The target is ribosome-binding factor A from Clostridia.

Target sequence: MTRRSDRIGDEIRRILAEALQRKLNDPRFHGIVSLTDVVVSPDLSTARVFYSVYGDDEKSEDVRQAFVKAAPFLRHTLSDKLRTRRIPRLIFKEDYSMKEGEKMDALIRRIQEESSQTRSGESEAL

Starting minibinder sequence: SDISEELIRILREGMKAVESGDIAAARKALEIYYPFIDKVNNPEVFELAEDLFDAYQEAKEKERER

Co-folded model of the target and the binder:
């Protein structure tokens, strides 16, 4: 990564986050989507926009479709605010790392609860 | 009439405009589309808008480099 494309990626992330909160009315974004990173190609032709979705996995497809629908508008917003020669085409990718962590935590709690219930039952039987 | 069909027509006219050198008409086509983004759920519209934006941007760069 060049340092110039790192700076552009950070600025794109800020601009898009504001647009998601203030300019888009699609309810599929409201309160459940965060942008986690933006990685811009060295020639500024593409920007990979990583996002996380809070809540059930079932909302992931709705959010993906909402981004596909919003991409031309979001790119237009970038063209008003960026001073670069090119405005990259946006490619949206879900970042599942928070959901995987939540699934792991839930599994650990279930195993601990099952072990505690089993230990308690064994003690009473004895 | 169907909003998606009308937007497809407008975006295709914008593409023809940029191909013939009318950069301003291409920009206007995009600006007509943007307010209707919440009222359309048609992938063809989204793809045309992205392609028109690419063509518009490329045409603007060529104009600056002559």
């Amino acid at each position: 990564m060049t340092r110039r494309s790192d700076r552009i990626g950070d600025e794109i992330r800020r601009i898009l986050a504001e647009a998601l909160q203030r300019k888009l009315n699609d309810p599929r974004f409201h309160g459940i989507v965060s942008l986690t990173d933006v990685v811009v190609s060295p020639d500024l032709s593409t920007a990979r926009v990583f996002y996380s979705v809070y809540g059930d996995d079932e909302k992931s497809e709705d959010v993906r479709q909402a981004f596909v629908k919003a991409a031309p508008f979001l790119r237009h917003t970038l063209s008003d605010k960026l001073r670069t020669r090119r405005i990259p085409r946006l490619i949206f990718k879900e970042d599942y790392s928070m959901k995987e962590g939540e699934k792991m935590d839930a599994l650990i709690r279930r195993i601990q609860e099952e072990s505690s219930q089993t230990r308690s039952g064994e003690s009473e039987a004895l | 009439s169907d909003i998606s069909e009308e937007l497809i027509r407008i975006l295709r006219e914008g593409m023809k405009a940029v191909e013939s050198g009318d950069i301003a008409a291409a920009r206007k086509a995009l600006e007509i589309y943007y307010p209707f983004i919440d009222k359309v759920n048609n992938p063809e519209v989204f793809e045309l808008a992205e392609d028109l934006f690419d063509a518009y941007q490329e045409a603007k760069e060529k104009e600056r480099e002559r």

All structures and outcomes here are computational, with each verdict resting on a prediction of the interface rather than on an experiment.

## Variant 1: Asp38Ile

The predicted effect of Asp38Ile is neutral, so the starting design remains the baseline, the best design so far. In the binder's second helix, Asp38 makes a backbone hydrogen bond with target Lys69. Isoleucine only grazes target Leu24 and Lys69, while binder Ile37 gains contact with target Pro72. The small gain in packing may simply offset the lost bond.

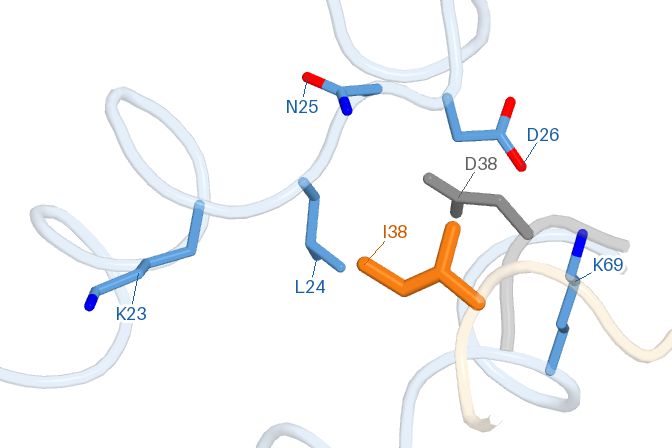
Asp38Ile, with the old side chain in gray, the new one in orange and target residues including Leu24, Asp26 and Lys69 in blue. Throughout, dashed lines are the polar contacts of just the one model drawn; the discussion ignores those that don't recur across predictions.

## Variant 2: Tyr34Thr

Tyr34Thr is expected neither to help nor to hurt, and it is not kept. Both side chains rest against target His76 from the second helix. Elsewhere, binder Phe46 gains a contact with target Pro72 that binder Ala49 loses, and binder Phe53 leaves target Ser79. In this setting, a small hydroxyl-bearing residue appears to be an adequate substitute for tyrosine.

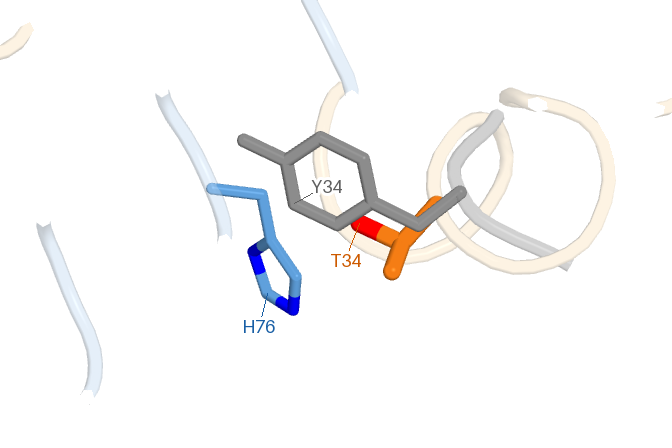
Tyr34Thr beside target His76, with the old binder superimposed on the new pose.

## Variant 3: Phe53Ala

Phe53Ala has a negative predicted effect, and the baseline stands. From the third helix, the phenylalanine ring lies against target Arg75, Ser79 and Ile87. With alanine, the binder cannot be placed reliably on the target, so its contacts are unknown. A methyl group is probably too small to cover the surface that the ring occupies.

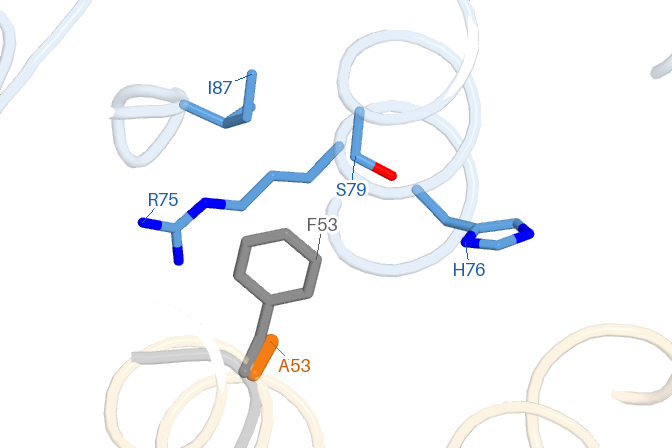
Phe53Ala overlaid on the baseline pose, with target Arg75, His76, Ser79 and Ile87.

## Variant 4: Tyr34Leu + Val40Asp + Phe53Leu + Asp54Trp

Together, Tyr34Leu + Val40Asp + Phe53Leu + Asp54Trp are expected to hurt, and none is retained. In the baseline, binder Tyr34 meets target His76, loop residue Val40 brushes target Lys69, and Phe53 covers target Arg75, Ser79 and Ile87. Binder Asp54 forms salt bridges with target Arg75 and Arg89, which tryptophan cannot reproduce. That loss is a plausible cost, but the variant has no dependable pose and no single mutation can be blamed.

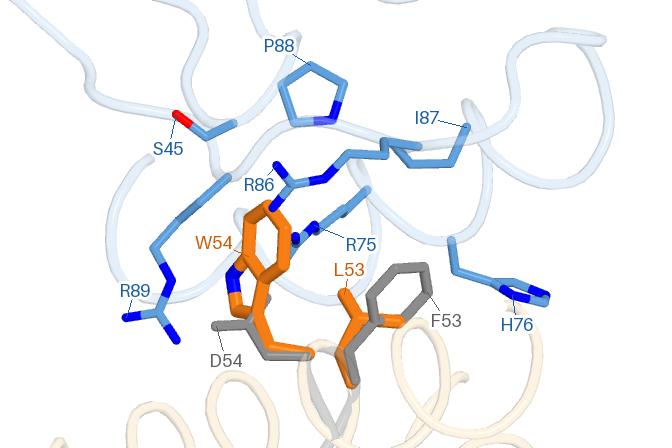
Phe53Leu + Asp54Trp overlaid on the baseline pose, near target Arg75, His76, Ile87 and Arg89.

## Variant 5: Val18Ala

The predicted effect of Val18Ala is positive, and this variant becomes the baseline. Position 18 lies in the binder's first helix, where neither valine nor alanine makes a consistent contact with the target. The contacts therefore do not explain the gain.

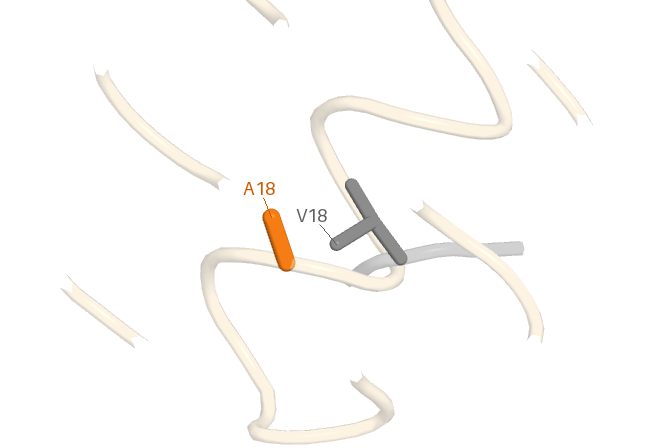
Val18Ala, with no target residue near enough to be drawn.

## Variant 6: Gln57Met

Gln57Met is expected to hurt considerably and is set aside. In the third helix, Gln57 lies against target Arg86 and Ile87 and hydrogen bonds to the Ile87 backbone. Methionine has a similar length but lacks the amide, and the variant yields no trustworthy pose. This particular baseline may depend on that bond to position the helix.

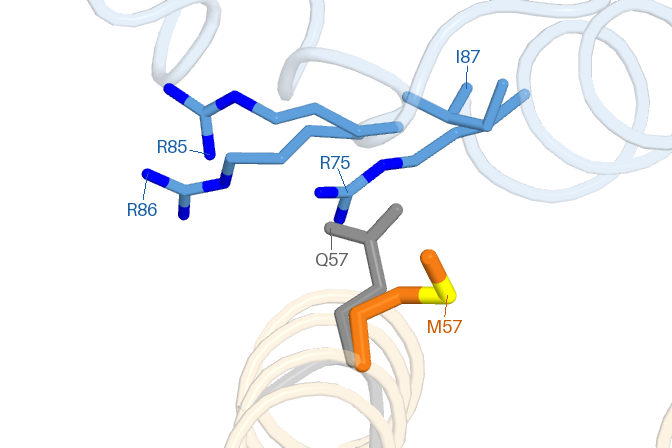
Gln57Met overlaid on the baseline pose, with target Arg75, Arg85, Arg86 and Ile87.

## Variant 7: Tyr34Phe

For Tyr34Phe the predicted effect is negative, so tyrosine stays. Phenylalanine keeps the contact with target His76 and adds Pro72 and Phe73, while binder Tyr33 and Ile37 engage target Lys69. However, binder Tyr33, Glu50 and Phe53 lose contacts with target Pro72, Arg89 and Ser79, respectively. Since threonine is tolerated in the starting design, the hydroxyl may matter more than extra packing.

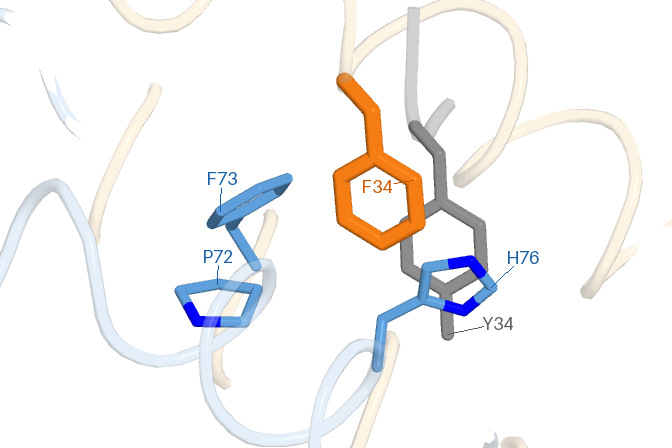
Tyr34Phe beside target Pro72, Phe73 and His76.

## Variant 8: Asp2Pro + Ser20Arg + Phe46Val + Glu50Asp

The combination Asp2Pro + Ser20Arg + Phe46Val + Glu50Asp is expected to hurt, leaving the baseline unchanged. Binder positions 2 and 20 have no persistent target contact before or after. In the third helix, Val46 retains target Val68 but trades Lys69 for Pro72. Asp50 keeps the salt bridge to target Arg75 and adds one to Arg89, but gives up glutamate's packing against Pro72. These mixed changes do not reveal which mutation is responsible.

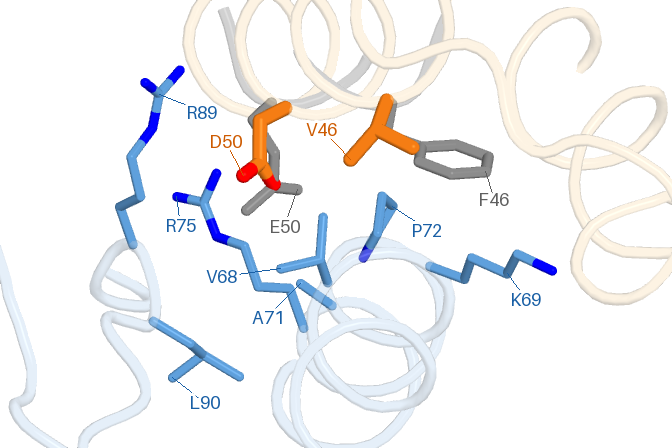
Phe46Val + Glu50Asp among target Val68, Lys69, Pro72, Arg75 and Arg89.

## Variant 9: Ile37Met

Ile37Met is expected to help and joins Val18Ala in the baseline. Where isoleucine meets only target Phe73, the longer, flexible methionine reaches from the second helix to Lys69 and Ala70 as well. Binder Tyr34 also gains packing against target Pro72 and Phe73 and a hydrogen bond to His76. This closer fit along the target helix seems to outweigh the contacts lost by binder Tyr33, Glu50 and Phe53.

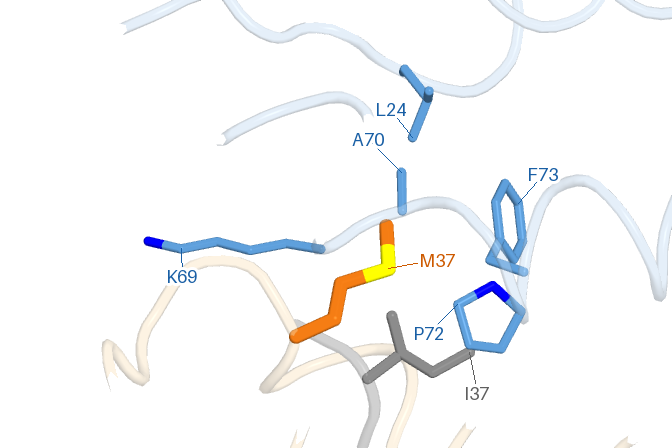
Ile37Met with target Leu24, Lys69, Ala70, Pro72 and Phe73.

## Variant 10: Tyr34Met

Tyr34Met has a strongly negative predicted effect and is dropped. Tyrosine now spans target Pro72, Phe73 and His76 and hydrogen bonds to the histidine, whereas methionine retains only the packing against His76. Binder Met37 also loses target Ala70, and binder Val40 loses its backbone hydrogen bond with target Lys69. Removing both ring and hydroxyl probably loosens this whole stretch of the interface.

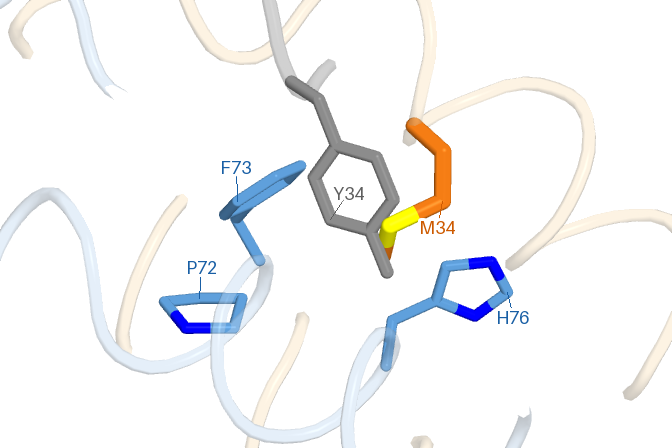
Tyr34Met next to target Pro72, Phe73 and His76.

## Variant 11: Glu50Leu

Glu50Leu is expected to hurt substantially, so the baseline keeps glutamate. Leucine preserves the contact with target Pro72 but cannot form the salt bridge to Arg75, and neighboring binder Asp51 loses its bridge to target Arg89. Facing these arginines, nonpolar packing appears to be a poor replacement for negative charge.

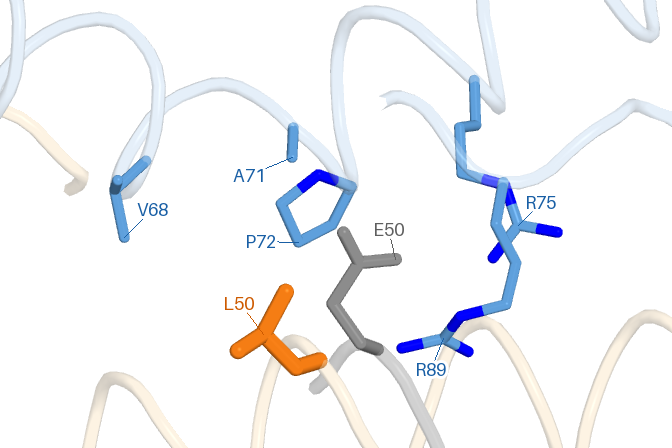
Glu50Leu with target residues including Pro72, Arg75 and Arg89.

## Variant 12: Asn41Tyr

The predicted effect of Asn41Tyr is large and negative, and the mutation is discarded. In the loop between the second and third helices, Asn41 only skims target Gln65 and Lys69. Tyrosine settles against Lys69, and binder Tyr33 regains target Pro72. However, binder Tyr34 and Val40 lose hydrogen bonds with target His76 and Lys69, respectively, and binder Tyr56 leaves His76. Accommodating the bulky ring may shift the binder away from more useful contacts.

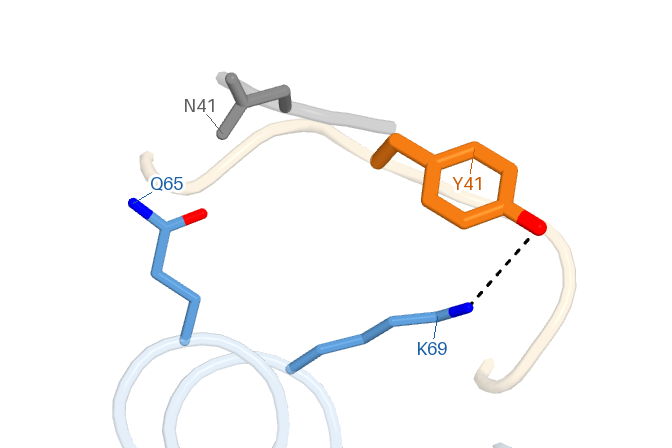
Asn41Tyr beside target Gln65 and Lys69.

## Variant 13: Asp38Phe

Asp38Phe has a positive predicted effect and is carried into the baseline. Aspartate forms a salt bridge with target Arg28 but also sits near the like charge of target Asp26. Phenylalanine instead fills a patch made of target Leu24, Asp26, Phe29, Ala66, Lys69 and Ala70, and binder Asn41 gains a hydrogen bond to Lys69. Isoleucine also removes the charge, yet is neutral in the starting design, which suggests that the benefit comes from the ring's reach across this largely nonpolar surface.

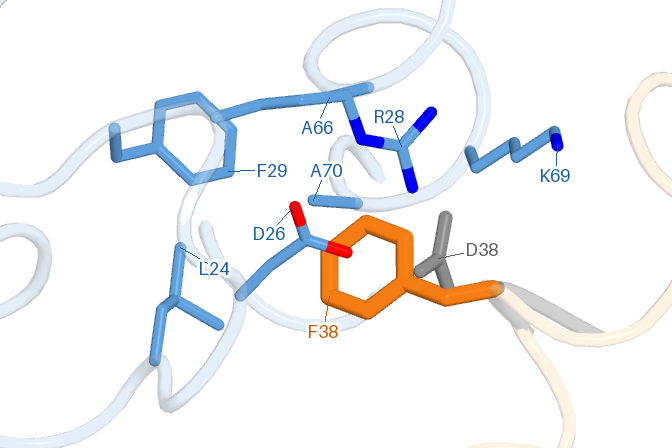
Asp38Phe among target Leu24, Asp26, Arg28, Phe29, Ala66, Lys69 and Ala70.

## Variant 14: Phe53Leu

On its own, Phe53Leu is expected to hurt, and phenylalanine is retained. Leucine keeps the contacts with target Arg75 and His76 and adds Pro72. Meanwhile, binder Gln57 abandons target Arg86 and Ile87 and hydrogen bonds to Ser79 instead. Taken with the alanine result, this suggests that the third helix sits best with a large, flat side chain at position 53.

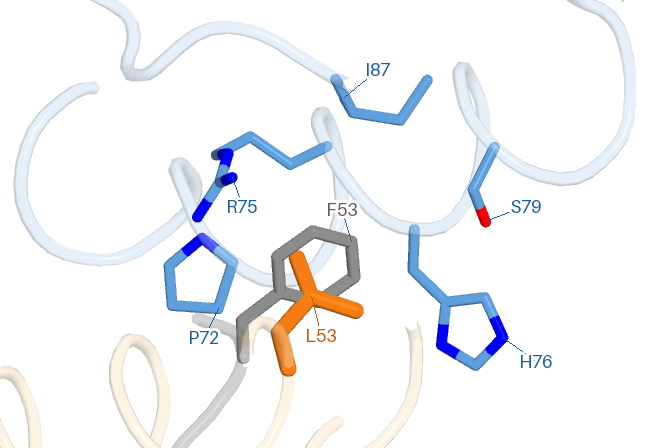
Phe53Leu with target Pro72, Arg75, His76, Ser79 and Ile87.

## Variant 15: Gln57Met

On the current baseline, Gln57Met makes essentially no predicted difference and is not adopted. Methionine gives up glutamine's packing against target Arg86 and Ile87, along with the hydrogen bond to the Ile87 backbone, and lies against Ser79. The same mutation is strongly unfavorable in variant 6. Binder Met37 and Phe38, both added since, may anchor the complex well enough to make the glutamine dispensable.

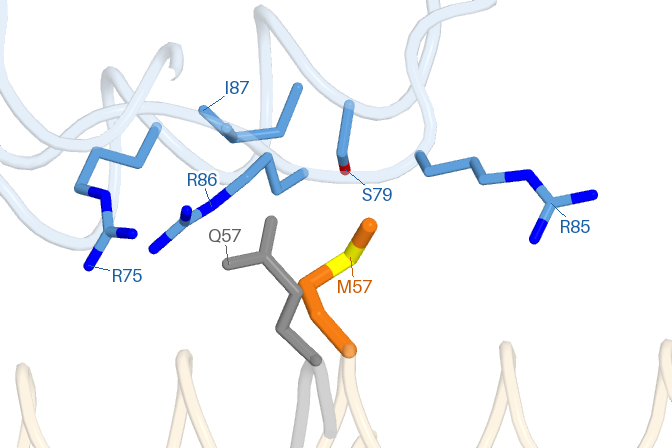
Gln57Met near target Arg75, Ser79, Arg85, Arg86 and Ile87.

## Variant 16: Glu50Asp

Glu50Asp is predicted to be neutral, and the baseline stays as it is. Both acids touch target Pro72 and form salt bridges with Arg75 and Arg89, and aspartate additionally rests against Arg89. Set beside the leucine result, this implies that charge matters more here than side-chain length.

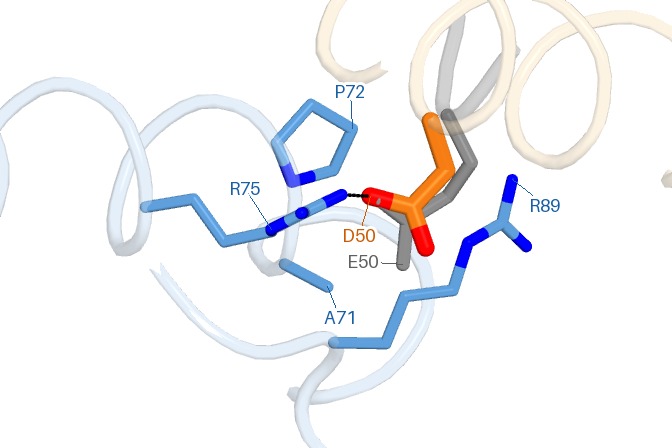
Glu50Asp with target Ala71, Pro72, Arg75 and Arg89.

## Variant 17: Arg27Glu + Lys39Gln + Phe46Val + Gln57Met

The predicted effect of Arg27Glu + Lys39Gln + Phe46Val + Gln57Met is positive, and all four enter the baseline. In the second helix, Arg27 scarcely reaches target His76, whereas Glu27 lies against it and forms a hydrogen bond. Binder loop position 39 has no lasting target contact in either form. Val46 keeps phenylalanine's contacts with target Val68 and Lys69, and Met57 again exchanges target Arg86 and Ile87 for Ser79.

Elsewhere, binder Glu47 gains a salt bridge to target Arg89, and binder Phe53 regains target Ser79. The new His76 contact and a more negative binder facing a basic surface are both plausible contributors, but no variant isolates the source of the gain.

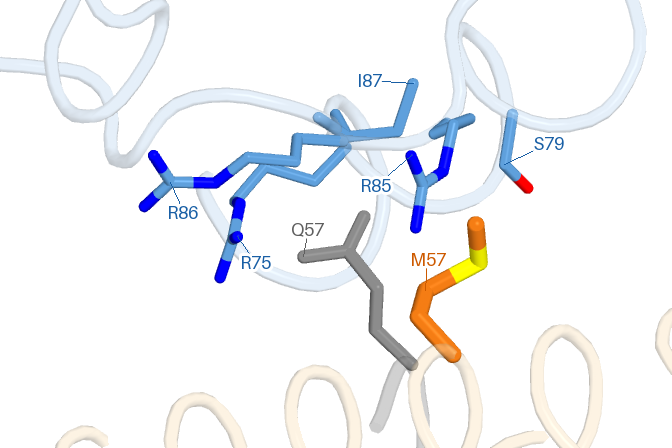
Gln57Met within the combined variant, near target Arg75, Ser79, Arg86 and Ile87.

## Variant 18: Phe38Tyr + Val40Trp + Glu47Gln + Asp54Trp

Phe38Tyr + Val40Trp + Glu47Gln + Asp54Trp is expected to hurt severely and is not carried forward. In the baseline, binder Phe38 fills the patch around target Leu24 and Phe29, and Val40 makes a backbone hydrogen bond with target Lys69. Binder Glu47 pairs with target Arg89, and Asp54 with both Arg75 and Arg89. The variant has no reliable placement from which to read new contacts. Lost charge and added bulk could each contribute, and their effects cannot be separated.

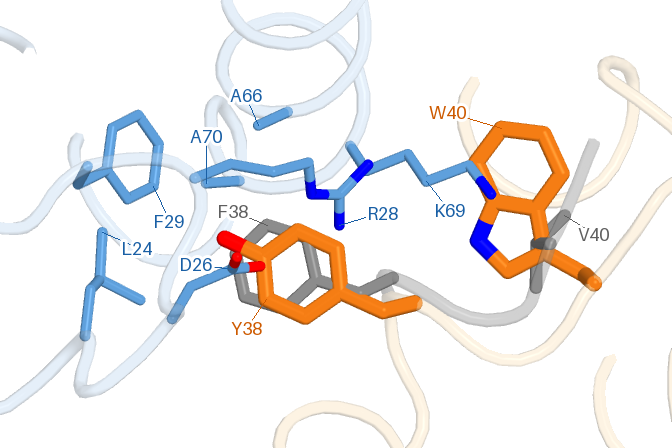
Phe38Tyr + Val40Trp overlaid on the baseline pose, near target Leu24, Asp26, Phe29, Lys69 and Ala70.

## Final design

The best design is variant 17, which carries Val18Ala + Arg27Glu + Ile37Met + Asp38Phe + Lys39Gln + Phe46Val + Gln57Met. Relative to the start, the predicted effect is strongly positive, and the interface is modelled with confidence.

Final sequence: SDISEELIRILREGMKAAESGDIAAAEKALEIYYPFMFQVNNPEVVELAEDLFDAYMEAKEKERER

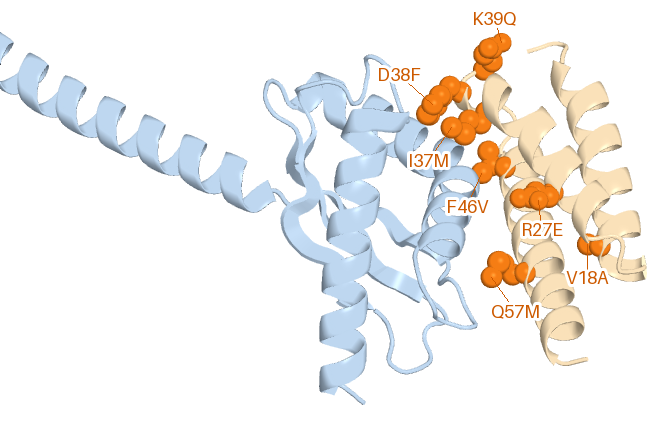
The whole final complex, with the target in pale blue, the binder in pale orange and the side chains that differ from the start as orange spheres.

## What the target favors

The predictions favor a binder that covers the target helix from Ala66 to Ser79 with well-fitted nonpolar and aromatic side chains. On the binder, this means tyrosine at 34 to pack against and hydrogen bond to target His76, methionine at 37 to reach target Ala70 and Phe73, and phenylalanine at 38 to extend toward target Leu24 and Phe29. At binder position 53, facing target Arg75, His76, Ser79 and Ile87, phenylalanine is preferred to both leucine and alanine.

Beside this packing, the predictions favor acidic residues opposite the target's arginines. Binder position 50 accepts glutamate or aspartate and works alongside Glu47, Asp51 and Asp54 to engage target Arg75 and Arg89. Binder Glu61 and Glu65 pair with target Arg85, and binder Glu27 hydrogen bonds to target His76. Among these acidic positions, only 50 is tested individually.

The changes to avoid, according to the predictions, are replacing the acid at binder position 50 with leucine, shrinking Phe53, substituting phenylalanine or methionine for Tyr34, and placing a bulky tyrosine at loop position 41. Both combinations containing Asp54Trp are also unfavorable. Some preferences depend on the rest of the binder: methionine at 57 is tolerated only in the designs that already carry Met37 and Phe38.